The target is 50S ribosomal protein L30 from a Candidatus Woesearchaeota archaeon.

Target sequence: MEKENKENQQTPTKDVKVKKESSKEVLLALVRIRGEIGISKEIRDTLDMLKLHKRNFCSIYKATPSVVGMVQKAKDYITWGEIDEPVLKKLIETRGQPNPKDNTRTKSFFRLNSPKKGYGRKGIKKPFSTGGALGNRGEKINDLLKRMLY

Starting minibinder: NEENKRMIKAILSEIEDILEEMIEFFEYVYKSKDDSEEERKWVKEEYKEKMYELYYLNFLLAIYKQNQ

Predicted starting complex, target first:
Amino acid sequence: MEKENKENQQTPTKDVKVKKESSKEVLLALVRIRGEIGISKEIRDTLDMLKLHKRNFCSIYKATPSVVGMVQKAKDYITWGEIDEPVLKKLIETRGQPNPKDNTRTKSFFRLNSPKKGYGRKGIKKPFSTGGALGNRGEKINDLLKRMLY
Amino acid sequence: NEENKRMIKAILSEIEDILEEMIEFFEYVYKSKDDSEEERKWVKEEYKEKMYELYYLNFLLAIYKQNQ
């Protein structure tokens, strides 16, 4: 019997407007770009905790301090950004796999194709901000994900 | 040595990943009805890139196997 924190729902009276989705938070999509060559154990362990076991894997997380810390540690191997709802829906529809512990949910990670037109014009070892592939690309992550869902 | 063994394992893992990506790529191309010039150009470049990756990884593998 789960005990949700009903004591913390002090906001019902003020929340007449948006009943359910008002708690919708920023979701990050993380995509692993680089493979196993030259990777340290610390970085490999970090990528495994993020469910990014192979290149071209994508995982979805809330932007908690723990996730942000792991993302920063593995930044030379991944790209990330805020995923929007239409792209998330398509990702789940085309690549979603049932969660074995809860068949009403899907796994939070996905195996994707290599992106059409690559990850970035200047290669996978330079930041996205300079024309490469790595790091925070903000909402441009959605363009990348669409190119990996073919 | 142990560092070489880890590198050989990583190289083999990357080769497996590329081969799996190529299988998925060829399955897509086989099913695709897109015969535009842009698609044909992309298919040639993608195949070429995957082959270059495999050549490079096999070269790297040979280097690390010689150091055992």

Every structure and every verdict on binding here comes from computation, not from measurement.

## Design 1: A10K

Problem: The starting minibinder is the first template, the best design so far against which replacements are judged. How does A10K, in its first helix, compare?

Solution: It ranks far lower in the prediction. A10 rests against target E36 and I37, while the lysine version cannot be placed with confidence. A long, charged side chain may be too much for a spot that a methyl group occupies.

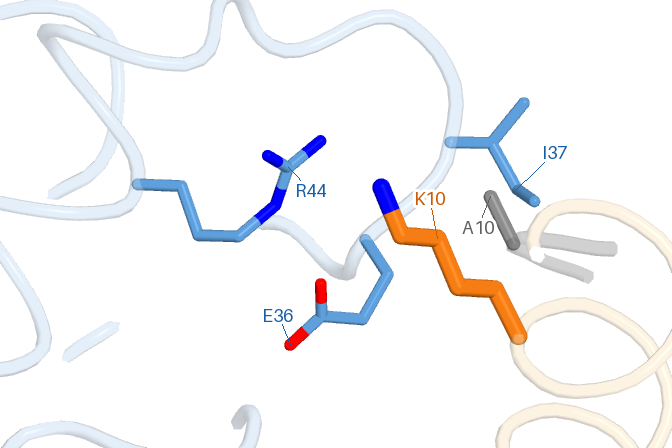
Binder A10K near target E36, I37 and R44, with the old side chain gray, the new one orange and target residues blue. Each close-up shows one of several predicted models, with close polar atoms joined by dashes; the description keeps to bonds found in a majority of the models.

## Design 2: K50M

Problem: What does K50M do in the binder's second helix?

Solution: It is predicted to destabilize the complex. K50 lies near the like charge of target R55, but also hydrogen-bonds to target S114. Methionine removes both the charge and the donor group. Its pose is uncertain, though the hydrogen bond may be worth more than the repulsion costs.

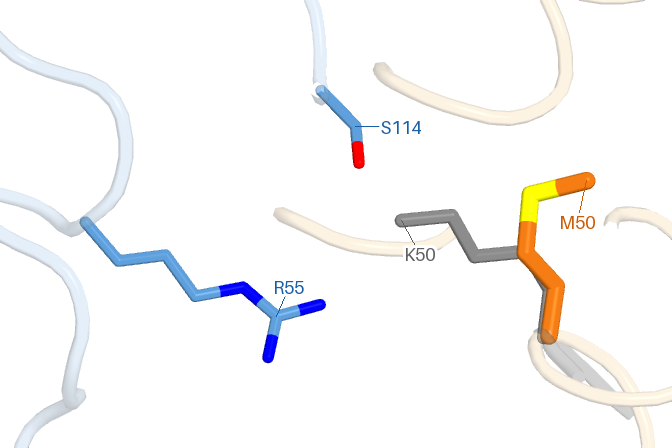
Binder K50M beside target R55 and S114.

## Design 3: E20Y and Y28W

Problem: How do E20Y and Y28W fare together in the first helix?

Solution: The pair comes out behind in the prediction. E20 only grazes target R111, whereas Y28 hydrogen-bonds to target K116 and lies against both K116 and Y150. Both replacements add bulk, but no reliable pose emerges, and neither can be blamed individually.

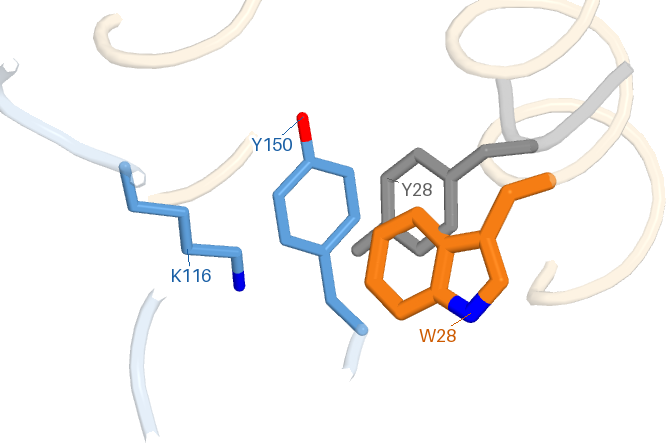
Binder Y28W beside target K116 and Y150.

## Design 4: E14D

Problem: What follows from E14D, which shortens an acid in the first helix?

Solution: Predicted affinity rises. E14 hydrogen-bonds to the backbone of target E36, touches I37 and forms a salt bridge with R55. Aspartate gives up the bridge, keeps the hydrogen bond and nestles against target G35, E36 and I37, while binder S13 gains contact with E36. The shorter acid seems to let the helix sit more snugly on this loop. This design becomes the template.

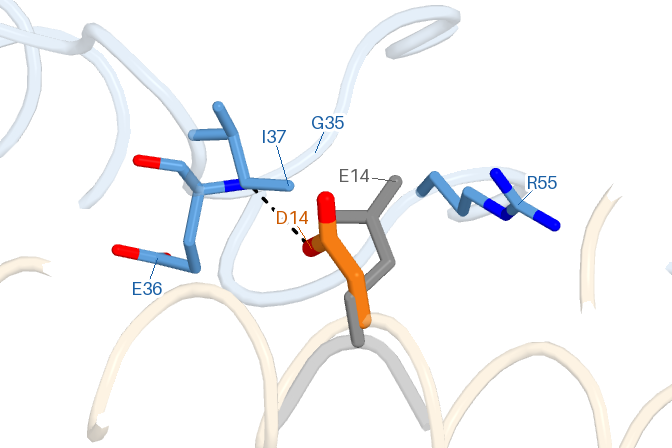
Binder E14D with target G35, E36, I37 and R55.

## Design 5: Y28E

Problem: How does the template respond to Y28E in its first helix?

Solution: The result is a large predicted loss. Glutamate still touches target Y150, but tyrosine's hydrogen bond and packing with target K116 disappear, as does binder S13's contact with target E36. An acid might seem a natural partner for lysine, yet it forms no salt bridge here.

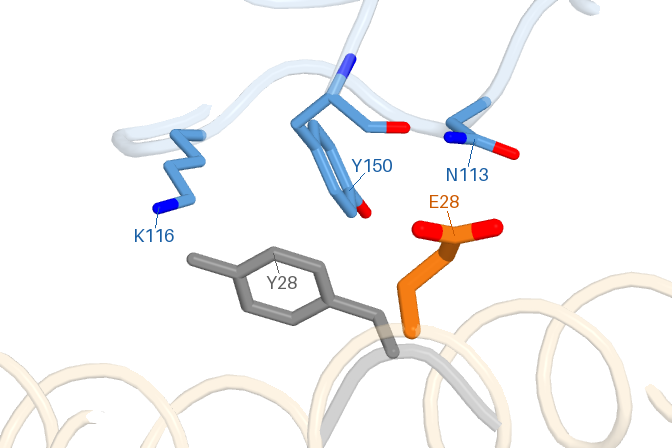
Binder Y28E near target N113, K116 and Y150.

## Design 6: D14K

Problem: What happens when D14K reverses a charge in the first helix?

Solution: Predicted affinity falls steeply, and the model finds no dependable pose. D14 fits against target G35 to I37 and hydrogen-bonds to the E36 backbone. Lysine is much longer, cannot accept a hydrogen bond and would bring positive charge near target R55, any of which could contribute.

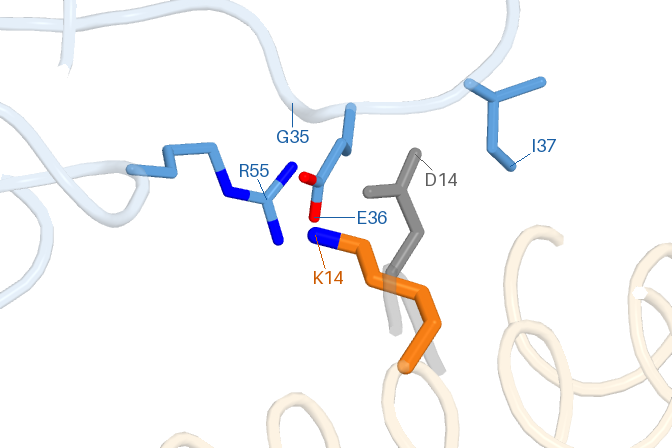
Binder D14K with target G35, E36, I37 and R55.

## Design 7: A10K

Problem: How does A10K fare now that the template carries D14?

Solution: It comes out far behind in the prediction, again without a trustworthy pose. Alanine still packs against target E36 and I37 in this template. The same result in both backgrounds suggests that there is little room for lysine here.

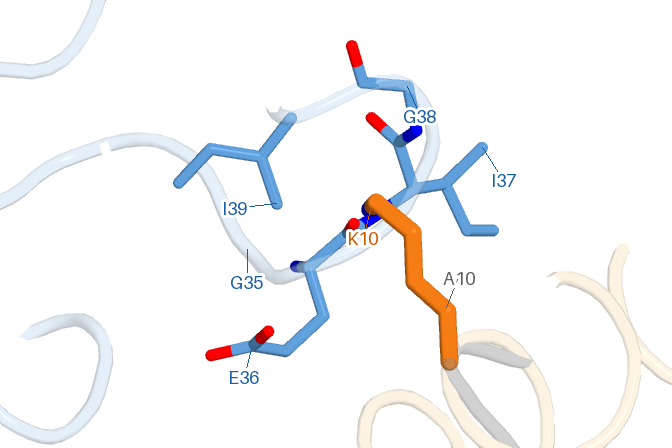
Binder A10K, laid onto the earlier design's pose, near target G35, E36, I37, G38 and I39.

## Design 8: Y28L and E39G

Problem: What comes of pairing Y28L in the first helix with E39G in the second?

Solution: Together they are predicted to destabilize the complex greatly. Leucine keeps contact with target Y150 but not K116, and glycine loses E39's salt bridge to that same lysine. Loosening the hold on K116 is a plausible cause, though the share of each replacement is unknown.

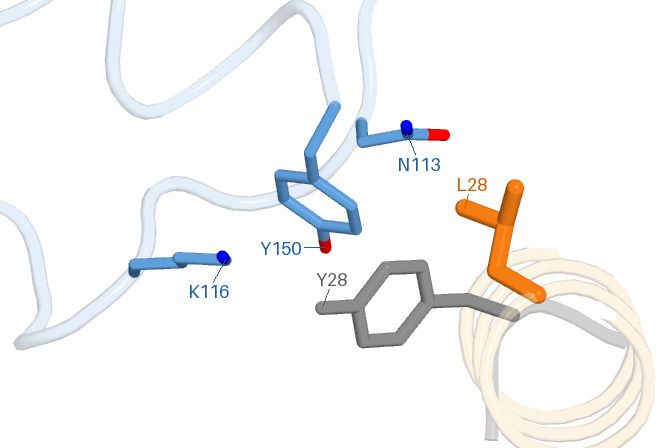
Binder Y28L near target N113, K116 and Y150.

## Design 9: Y28F and E39P

Problem: How do Y28F and E39P perform at those same binder positions?

Solution: This design ranks lower than the template in the prediction. Phenylalanine retains the ring and the contact with target Y150, but neither it nor proline engages target K116. Elsewhere, binder D17 and E21 settle against target R55 and S114, binder E46 hydrogen-bonds to the target G118 backbone, and binder K50 is no longer close to R55. These shifts may soften the loss.

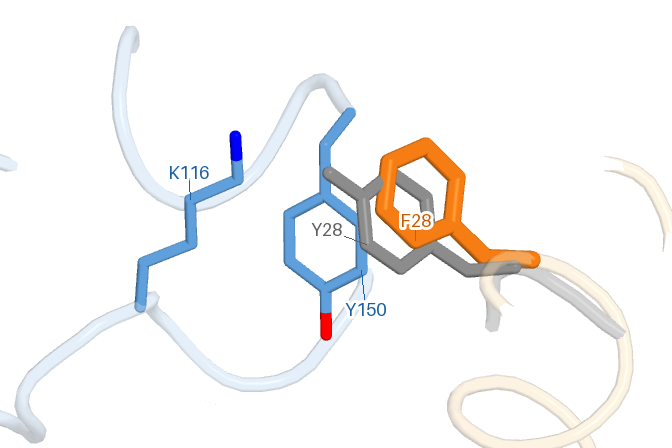
Binder Y28F beside target K116 and Y150.

## Design 10: E24N

Problem: What is the effect of E24N, midway along the first helix?

Solution: It brings a predicted loss. E24 forms a salt bridge with target R111, while the neutral asparagine only brushes target N113. In this design, the bridge appears to be given up with nothing to compensate.

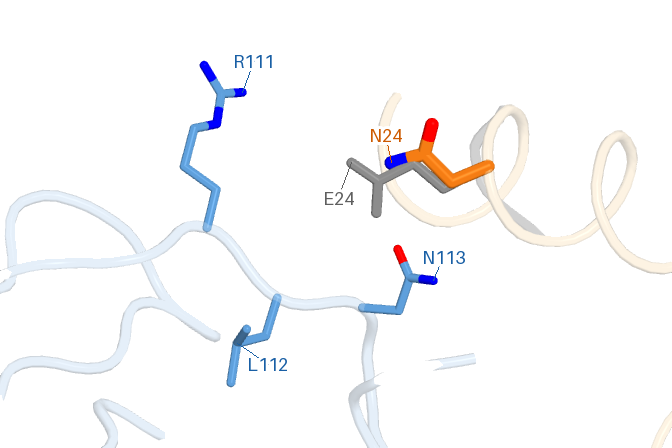
Binder E24N near target R111, L112 and N113.

## Design 11: E21L

Problem: Where does E21L, also in the first helix, leave the design?

Solution: It falls far behind in the prediction, with an unresolved pose. E21 pairs with target R55 and hydrogen-bonds to N56 and S114. Leucine can do none of this, and probably leaves a polar pocket without a partner.

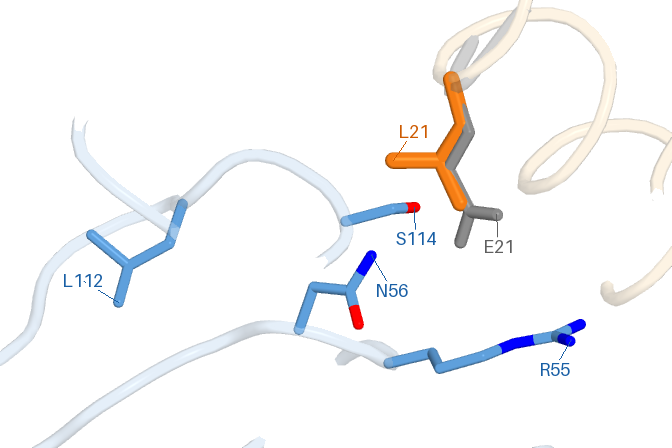
Binder E21L with target R55, N56, L112 and S114.

## Design 12: L57E

Problem: What does L57E change, late in the second helix?

Solution: Predicted affinity drops sharply. Both side chains scarcely reach target I37, so local contacts do not explain it. Binder M7 gains contact with I37, but D14 loses its packing on target E36 and Y28 its hydrogen bond to target K116. The new charge may disturb how the binder's helices sit together.

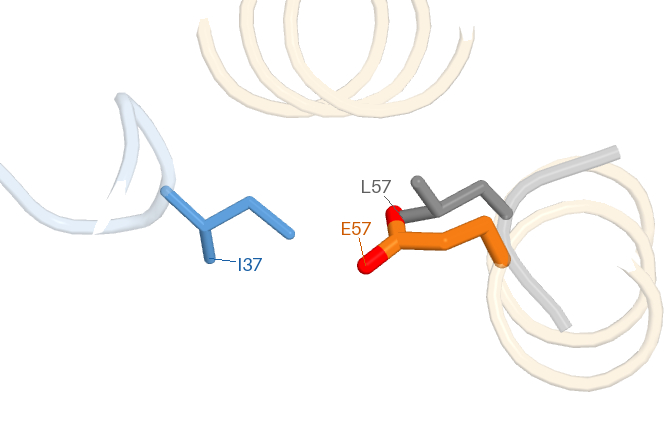
Binder L57E near target I37.

## Design 13: D14N and E39D

Problem: How do D14N and E39D, one in each helix, compare with the template?

Solution: They give a large predicted loss and no credible pose. Asparagine removes the charge from the residue that hydrogen-bonds to the target E36 backbone, and aspartate shortens the acid that reaches target K116. Either or both could be responsible.

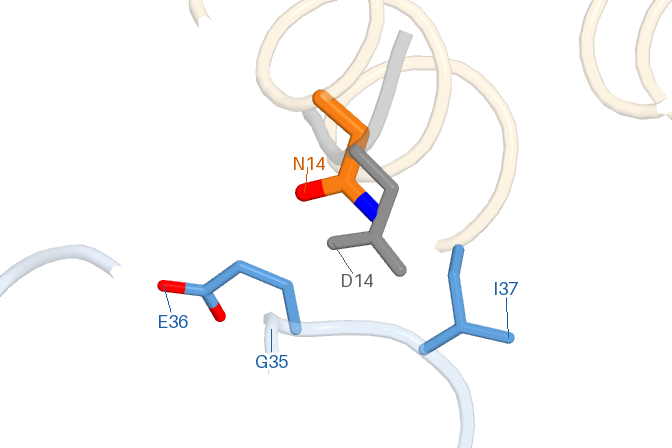
Binder D14N with target G35, E36 and I37.

## Design 14: E24G and E46D

Problem: What results from E24G in the first helix with E46D in the second?

Solution: The pair is predicted to stabilize the complex greatly. Glycine gives up the salt bridge to target R111 and only skims target N113 and Y150. E46 hardly meets target S114, whereas D46 hydrogen-bonds to the backbone of target K117.

Binder W42 shifts from target Y150 to K117, and binder D17 and E21 gain packing on target R55 and S114. Binder D14's packing on target E36 and binder E39's bridge to target K116 are lost. Smaller side chains may allow a closer fit to the target's S114 to K117 loop, but neither replacement is tested alone. Both enter the template, joining D14.

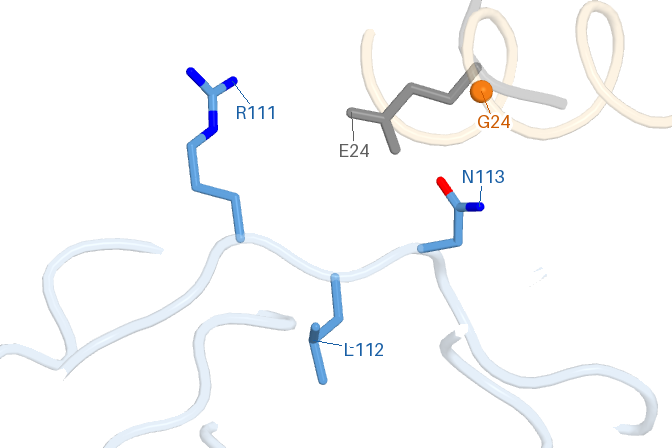
Binder E24G near target R111, L112 and N113.

## Design 15: D14S

Problem: How does the new template take D14S in its first helix?

Solution: It ranks much lower in the prediction. Aspartate packs against target G35 and I37 and hydrogen-bonds to the E36 backbone, while serine makes only glancing contact with E36 and I37. Being small and polar is apparently not enough here.

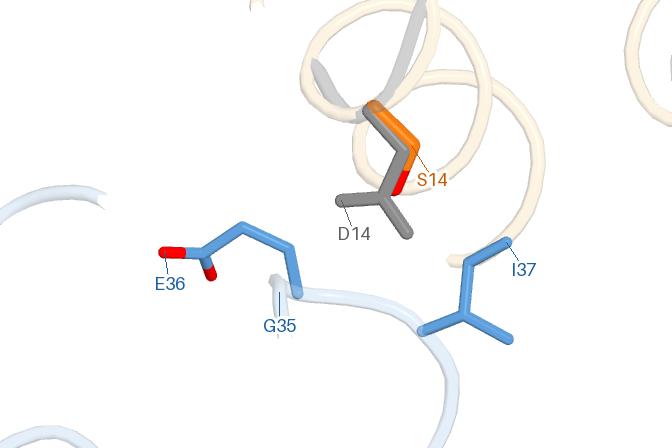
Binder D14S with target G35, E36 and I37.

## Design 16: E39T

Problem: What does E39T do in the second helix?

Solution: Predicted affinity falls a long way. E39 now only brushes target K116, and threonine has no lasting target contact. Binder F25 gains packing on target Y150, but D46 loses its hydrogen bond to the target K117 backbone. The effect may be indirect, since a branched threonine could alter the helix that carries D46.

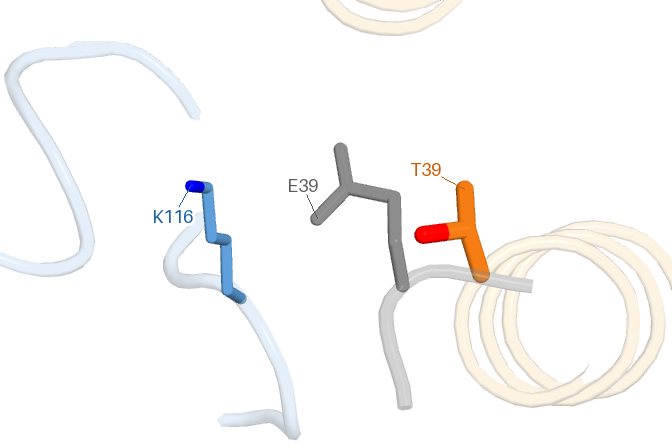
Binder E39T near target K116.

## Design 17: F25H

Problem: How does F25H, a change of ring in the first helix, turn out?

Solution: It is predicted to destabilize the complex severely. F25 makes only faint contact with target Y150, and histidine makes no steady contact with the target. Binder D46's hydrogen bond to the target K117 backbone disappears again. The hydrophobic ring may help hold the binder's helices in register.

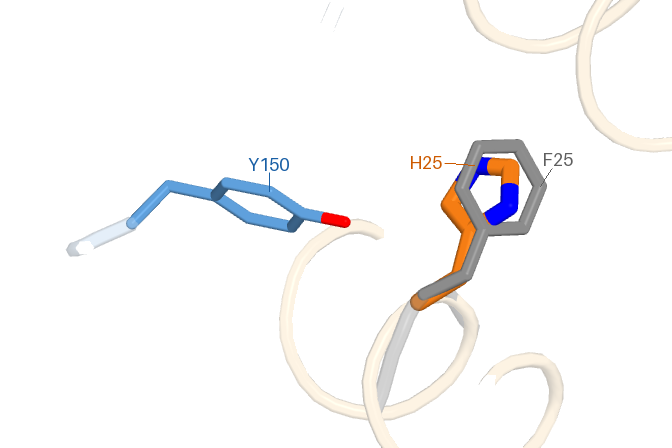
Binder F25H near target Y150.

## Design 18: D14N and Y28W

Problem: What happens when D14N and Y28W are combined in the first helix?

Solution: The design comes out well behind in the prediction, with no reliable placement. It alters both the acid at the target's G35 to I37 loop and the tyrosine at target K116 and Y150. Each replacement appears in an earlier losing pair, but neither is isolated.

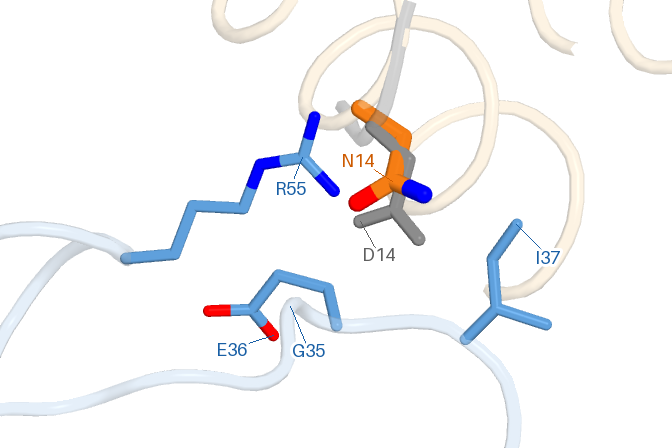
Binder D14N with target G35, E36, I37 and R55.

## Design 19: E21D

Problem: What is the outcome of E21D, which trims an acid in the first helix?

Solution: Predicted affinity is essentially unchanged. Aspartate gives up glutamate's salt bridge to target R55 and hydrogen bond to N56, and instead hydrogen-bonds to the side chain and backbone of target S114. Binder W42 regains target Y150, while D17 loses target K54 and R55, and Y28 its packing on target K116. The exchanges seem to balance, and the template keeps E21.

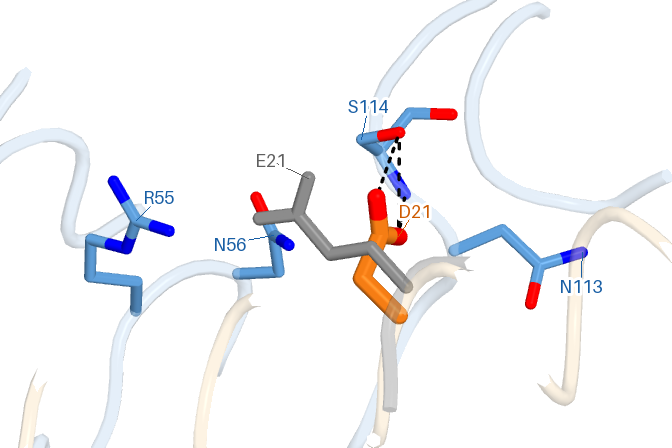
Binder E21D with target R55, N56, N113 and S114.

## What the predictions favor

The best design overall is design 14, which carries E14D, E24G and E46D. It ranks far above the starting minibinder, and its predicted interface is confident.

Final minibinder: NEENKRMIKAILSDIEDILEEMIGFFEYVYKSKDDSEEERKWVKEDYKEKMYELYYLNFLLAIYKQNQ

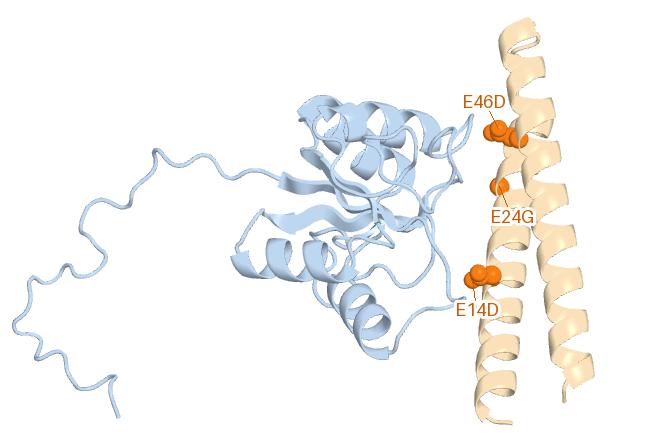
The final complex, with the target pale blue, the binder pale orange and side chains that differ from the start as orange spheres.

At the target's G35 to I37 loop, the predictions favor a close fit, with alanine at binder position 10, supported by I11 and S13, and aspartate at 14 bonding to the target backbone. Glutamate at 14 does less well, and lysine at either 10 or 14, or serine at 14, does far worse.

The target's basic patch of K54, R55 and R111 is met by binder acids D17, E20, E21 and E53. Position 21 takes either acid but not leucine. Binder K50, which bonds to target S114, is preferred to methionine despite the positive charge nearby.

Around target K116, K117 and Y150, the modelled interface rests on binder Y28, E38, W42 and D46. Tyrosine at 28 supplies both a ring and a hydroxyl, and every design that replaces it ranks lower. G24 and D46 are favored as a pair, while asparagine alone at 24 is not.

Finally, the predictions favor keeping binder F25, E39 and L57. They hardly touch the target in their final setting, yet histidine, threonine and glutamate at those respective positions each bring a large predicted loss.